Designing a minibinder against a Streptomyces SMI1/KNR4 family protein

The target was an SMI1/KNR4 family protein from Streptomyces.

Target sequence: MSEKSSVEVGGLVLPEALVHAVREGGWTRPKNVETLRRVFGDEPDGPMFYDLPSMLRQNVTFQASSPGEVYGEVSESSVGVLPAKAVLVGDLGADMPIALDYRGSPGSPRVIYLGPSGWVEVAPNVEALLAELGA

Starting binder sequence: SPYESLEEIRGELTEEQYQKALRLIPIYSKLFANLALPNPEKYTPEKAEEYIFRSLRRFGVVPPQ

This is the structural model for those sequences.
Amino acid sequence: MSEKSSVEVGGLVLPEALVHAVREGGWTRPKNVETLRRVFGDEPDGPMFYDLPSMLRQNVTFQASSPGEVYGEVSESSVGVLPAKAVLVGDLGADMPIALDYRGSPGSPRVIYLGPSGWVEVAPNVEALLAELGA
Amino acid sequence: SPYESLEEIRGELTEEQYQKALRLIPIYSKLFANLALPNPEKYTPEKAEEYIFRSLRRFGVVPPQ
């Protein structure tokens, strides 16, 4: 891992696998929508997989919104989300974000998703998520 | 306007719900606007209001439709 080529969003270092996928066009909607239904357990409504500029914009706003609980429960523990230790990376619809969660492992964030019952883990790390999406 | 739509349901809200909705509307508006910058034809003003009120309802800030 090269720290000089690291990409940060909101003070959090993006996993190199994600940066590579975004830059190479591999961070995009799967061809088969059934993949999204299986991986996230939900029905997509115009999914977006963020490019880096969009990722930066969303996360500036999201991290600034911590006291407002804009995406449900804010928590220091493993439930909900902690905007200061999260990076929004996409969504299945504008109110259905996908995030990296750095609360448990700063070097290898898990992937969480705001589903019908709240935030749930959908992958233990980005590499696992990419494998499930068929990248 | 989401503010006009909020006023239409004001009588259904407690003061706490109303004040929370007023605080959250600009935040949801900005989150949507950030996504609309590269895709303005996909993310119209009508969609912004739909998104804002879906979020307000989803998190119990205003009552369901």
């Amino acid at each position: 891992m090269s720290e000089k080529s690291s990409v940060e969003v909101g003070g959090l270092v993006l996993p190199e696998a994600l940066v590579h996928a975004v830059r190479e066009g591999g961070w995009t909607r799967p061809k088969n929508v059934e993949t999204l239904r299986r991986v996230f357990g939900d029905e997509p409504d115009g999914p977006m997989f963020y490019d880096l500029p969009s990722m930066l914009r969303q996360n500036v706003t999201f991290q600034a919104s911590s006291p407002g609980e804009v995406y449900g429960e804010v928590s220091e523990s493993s439930v909900g989300v902690l905007p200061a230790k999260a990076v929004l990376v996409g969504d299945l619809g504008a109110d259905m974000p996908i995030a990296l969660d750095y609360r448990g492992s700063p070097g290898s964030p898990r992937v969480i998703y705001l589903g019908p019952s709240g935030w749930v883990e959908v992958a233990p790390n980005v590499e696992a998520l990419l494998a499930e999406l068929g990248a | 306007s989401p503010y006009e739509s909020l006023e239409e349901i004001r009588g259904e809200l407690t003061e706490e719900q109303y004040q929370k909705a007023l605080r959250l509307i600009p935040i949801y508006s900005k989150l949507f606007a950030n996504l609309a910058l590269p895709n303005p034809e996909k993310y119209t003003p009508e969609k912004a209001e739909e998104y804002i009120f879906r979020s307000l309802r989803r998190f119990g800030v205003v009552p369901p439709q």

All structures and binding effects described here came from computed predictions, not from measurements.

The first variant carried the binder edits L31S and R54Y, which were predicted to be strongly affinity-reducing. In the starting design, L31 on helix 2 lay against target T61 and Y71, while R54 on helix 3 formed salt bridges with target D45 and D95. The variant had no reliable bound pose. Losing a hydrophobic contact, a complementary charge or both could explain this.

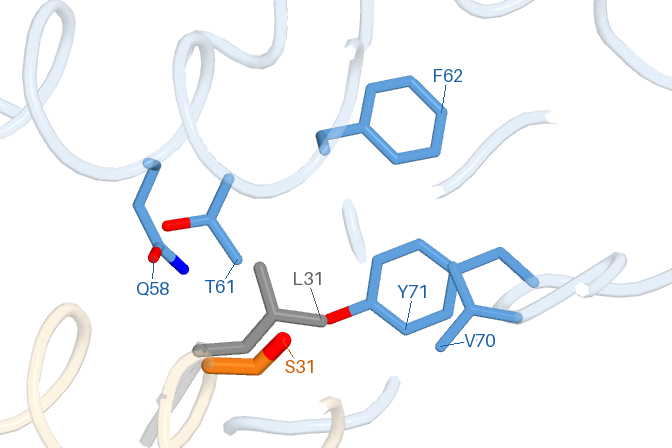
L31S is overlaid on the earlier pose, with the old side chain gray, the new one orange, and target Q58, T61, F62, V70 and Y71 blue. Here and below, any dashes link polar atoms that lie close in one sampled model; only those that persist from model to model count as bonds in the text.

The pair R58I and F59L fell far below the running best, still the starting design, in predicted binding. Binder R58 had hydrogen-bonded to the backbone of target D95, L114 and G115, and binder F59 had rested on target Y71, G72 and L114. No convincing complex emerged. An isoleucine side chain cannot donate hydrogen bonds, and leucine lacks a broad aromatic face, so either edit could have been responsible.

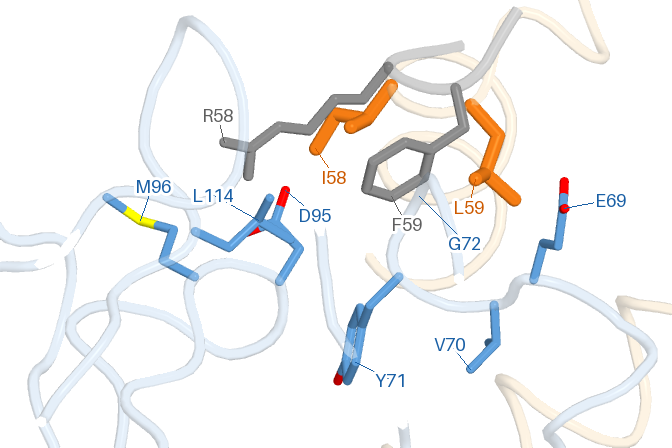
R58I and F59L are overlaid on the earlier pose near target Y71, G72, D95 and L114.

For modelled binding, Y51I with S55K was highly detrimental. Binder position 51 kept its contact with target A94 but lost its hydrogen bond to Y71. The new lysine bonded to the backbone of target V70, while binder Y28 lost its own bond there and other helix 2 contacts disappeared. The added bond apparently did not repay these losses.

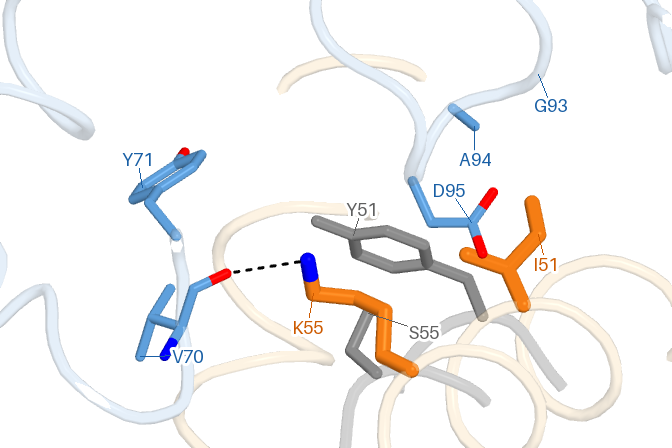
Y51I and S55K are shown with target V70, Y71, A94 and D95.

L35Q and L37N greatly weakened predicted binding. Binder L35 had nestled among target M48, Y50, Q58 and A94, whereas glutamine engaged only A94, bonding to its backbone. Asparagine at 37 scarcely reached target R57, on which leucine had leaned. Polar amides seemed poor substitutes for this nonpolar packing.

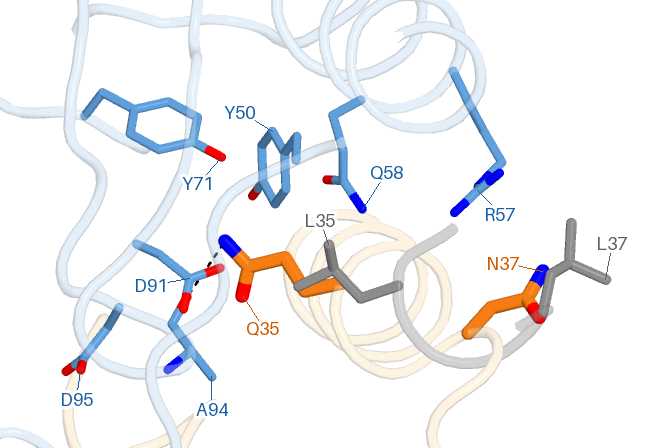
L35Q and L37N are shown with target Y50, R57, Q58 and A94.

L31F, L35M and F59Y together were computed to reduce affinity sharply. The original side chains had covered target residues including M48, T61 and Y71, but the variant could not be placed with confidence. Keeping these positions broadly hydrophobic was not enough. The larger groups at 31 and 59 may have crowded target Y71, though no dependable contacts supported that inference.

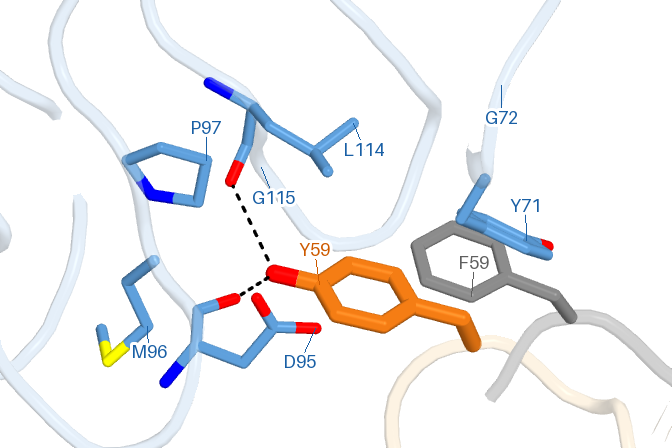
F59Y is shown with target Y71, G72, D95 and L114.

The set Y28L and L35F underperformed the running best in predicted binding. Leucine at 28 still touched target V70 but had no hydroxyl for bonding to its backbone. Phenylalanine at 35 kept target M48 and A94 while exchanging Y50 and Q58 for D91 and G93. Either the missing bond or the redirected packing could have caused the decline.

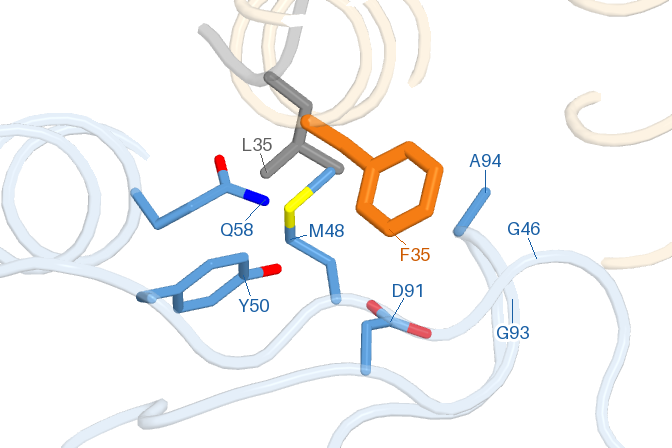
L35F is shown with target M48, Y50, Q58, D91 and A94.

For predicted binding, Q17N, L24E and P38D were beneficial, and all three were carried forward in a new running best. Binder P38 had only grazed target S54 and R57, whereas aspartate hydrogen-bonded to S54 and formed a salt bridge with R57. Binder E24 lay against target E69, and Y28 switched its hydrogen bond from the backbone of target V70 to that of Y71. Position 17 made no lasting contact before or after. The new charge pair at the end of helix 2 was a plausible source of the gain, but no variant isolated it.

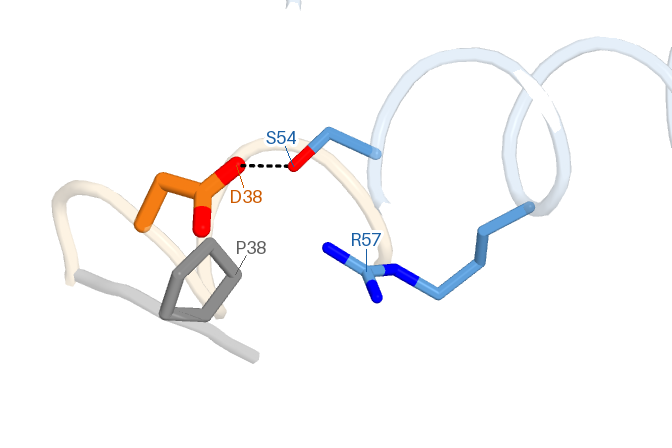
P38D is shown with target S54 and R57.

E24H and L37K weakened modelled binding relative to this new running best. The histidine touched target E69 and V70, and the hydrogen bond from binder Y28 returned to V70. Lysine still lay along target R57, but placed one positive charge beside another, which may have been unfavorable.

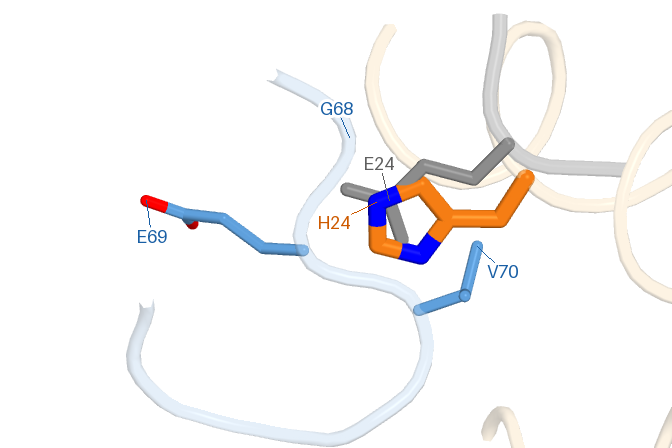
E24H is shown with target G68, E69 and V70.

R23H, Y28F and R58Q were predicted to lower affinity greatly. Binder R23 had hardly met target E69, but Y28 had bonded to the target backbone at Y71, and R58 at D95 and G115. No trustworthy pose remained. Phenylalanine lacks the hydroxyl, and glutamine lacks arginine's charge and reach, so loss of those bonds was a reasonable explanation.

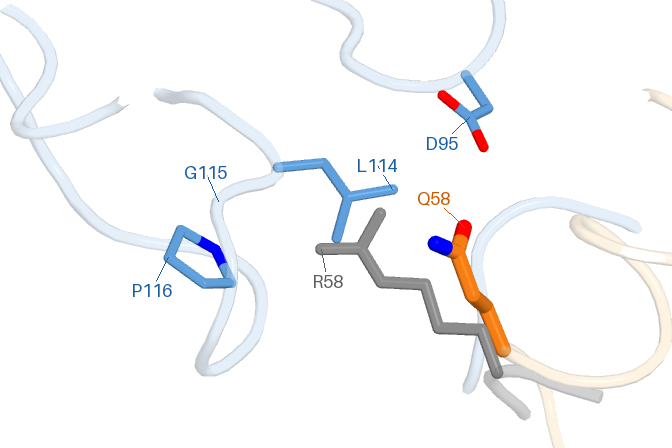
R58Q is overlaid on the earlier pose near target D95, L114, G115 and P116.

Y28F paired with R58V stood far behind the running best in computed binding. Again the binding geometry was uncertain, and neither new side chain could hydrogen-bond to the target backbone. A large loss thus occurred with binder R23 intact, although the effects at 28 and 58 remained entangled.

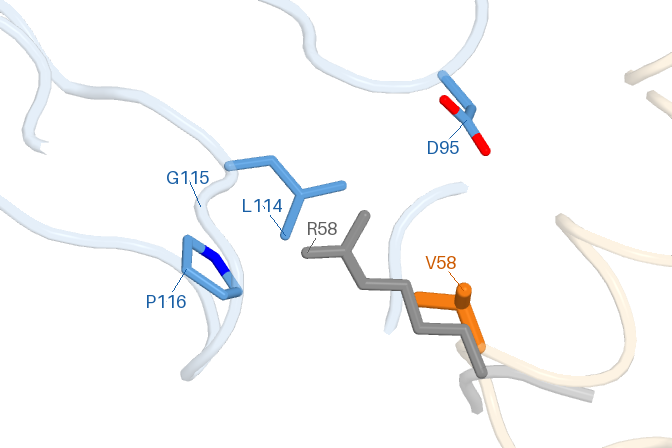
R58V is overlaid on the earlier pose near target D95, L114, G115 and P116.

Y28V, L35Y and Y51V were very harmful to predicted binding. Valine at 28 retained target V70 but lost Y71, and valine at 51 touched target D95 instead of A94. Tyrosine at 35 left target Y50, reached D91 and bonded to the backbone of G46. As with phenylalanine earlier, a ring at 35 seemed to settle differently from leucine.

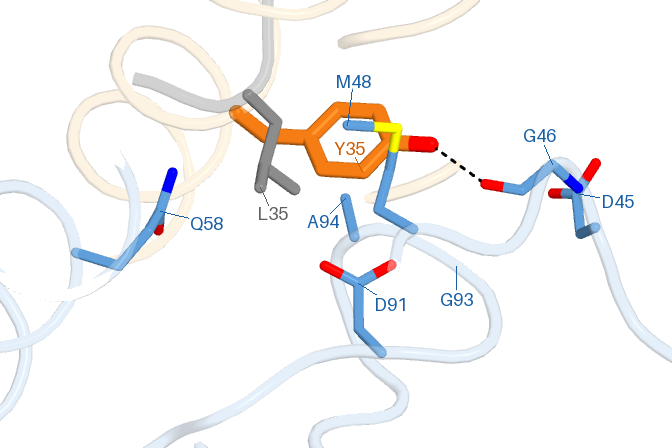
L35Y is shown with target G46, M48, D91 and A94.

I27T and K30I severely weakened modelled binding. Binder I27 had covered the target loop at S65, E69 and V70, while threonine kept only E69 and bonded to the backbone of G68. Isoleucine at 30 lost lysine's contact with target T61. The whole binder shifted and its Y28 lost the bond to target Y71, suggesting that one or both original residues helped seat helix 2.

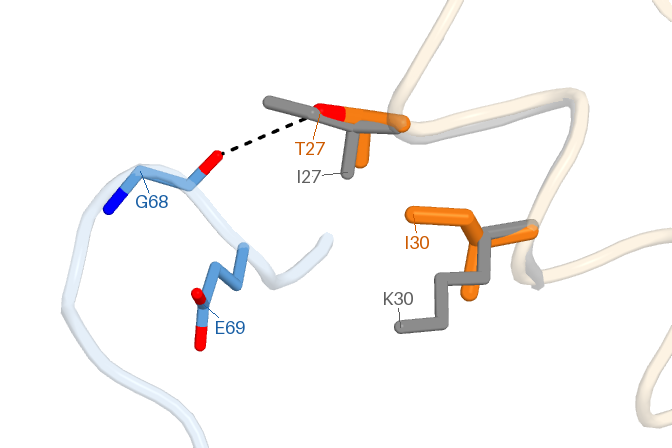
I27T and K30I are shown with target G68 and E69, with the old binder overlaid on the new pose.

N17Q, E24L and K30A were strongly affinity-reducing in the prediction. Two edits restored starting residues, and the third shortened binder K30 so that it only brushed target T61. Binder positions 24 and 27 lost contact with target E69, and Y28 moved its bond from target Y71 to V70. Binder D38 was still present, so it evidently could not offset these changes.

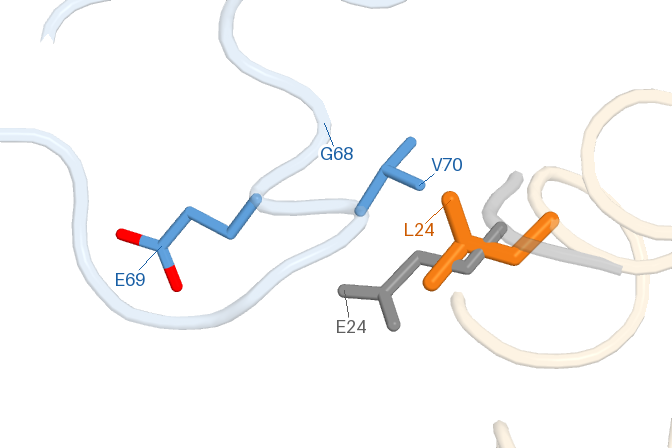
E24L is shown with target G68, E69 and V70.

The pair L37I and Y43F outperformed the running best in predicted binding, and both edits were kept. Isoleucine preserved the contact with target R57. In the binder loop, phenylalanine stayed against target M48 and A94 but gave up tyrosine's bond to the G93 backbone, which binder K42 now engaged. Removing the hydroxyl may have made room for that lysine. However, other packing was both gained and lost, and binder D38 came near the like-charged target D51, so the contacts did not fully explain the gain.

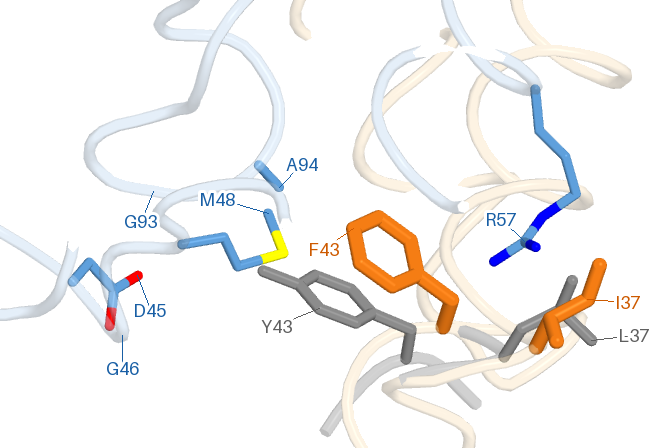
Y43F and L37I are shown with target M48, R57, G93 and A94.

For computed binding, N34D with K42T was highly detrimental. Binder N34 had hydrogen-bonded to target Q58, T61 and the backbone of R57. Aspartate, which lacks the amide donor, merely rested against R57. Binder K42 had bonded to the target backbone at D45, G46 and G93, while the shorter threonine only touched G46. Both lost networks plausibly mattered.

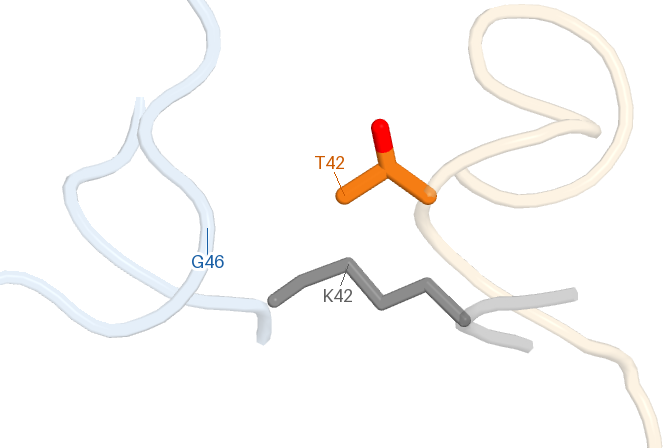
K42T is shown with target G46, with the old binder overlaid on the new pose.

N39W and R58N weakened predicted binding. Tryptophan kept the contact with target M48 and added Y50. Asparagine at 58 hydrogen-bonded to target D95 but no longer reached L114 or G115. This decline was milder than in the other variants that replaced R58, perhaps because of the bond to D95 or the added packing.

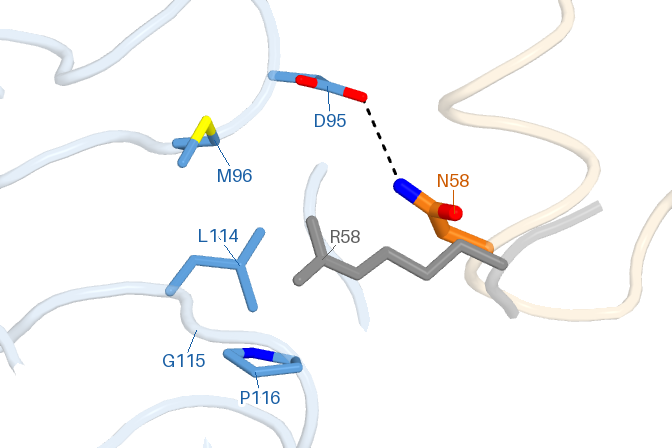
R58N is shown with target D95, M96, L114 and G115.

The overall best design carried Q17N, L24E, L37I, P38D and Y43F. Its predicted binding was far better than that of the start, and its interface was modelled with confidence.

Final binder sequence: SPYESLEEIRGELTEENYQKALREIPIYSKLFANLAIDNPEKFTPEKAEEYIFRSLRRFGVVPPQ

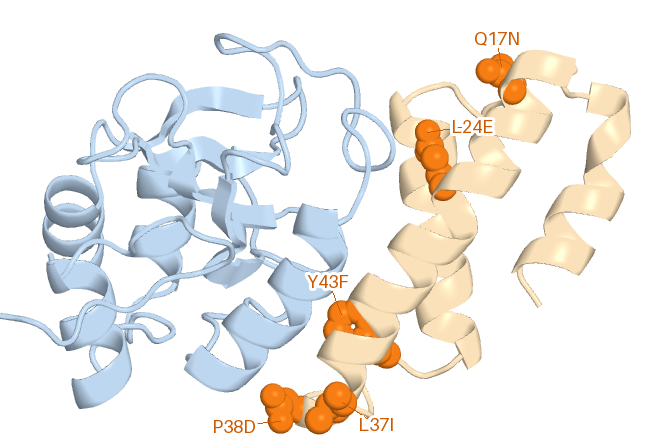
The final complex is shown with the target pale blue, the binder pale orange, and side chains that differ from the start as orange spheres.

Against this target, the predictions favored closely fitted hydrophobic side chains alongside hydrogen-bond donors that reached the backbone of its loops. On binder helix 2, that meant aliphatic I27, L31 and L35 against target V70, Y71, T61, Q58 and Y50, a long K30 beside target T61, and a nonpolar residue at 37 along target R57. Aromatic binder residues F43, Y51 and F59 covered target M48, A94, Y71 and L114.

The favored polar contacts joined binder Y28 to the backbone of target Y71, N34 to target R57, Q58 and T61, K42 to the target backbone at D45, G46 and G93, and R58 to that at D95 and G115. Binder D38 and R54 complemented the charges of target R57 and D95, while E24 lay beside target E69.

The predictions disfavored variants that shortened or removed those donors, put polar or aromatic residues at 31 or 35, or placed lysine at 37. Because edits always came in groups, these preferences were inferences from combinations, not separately established effects.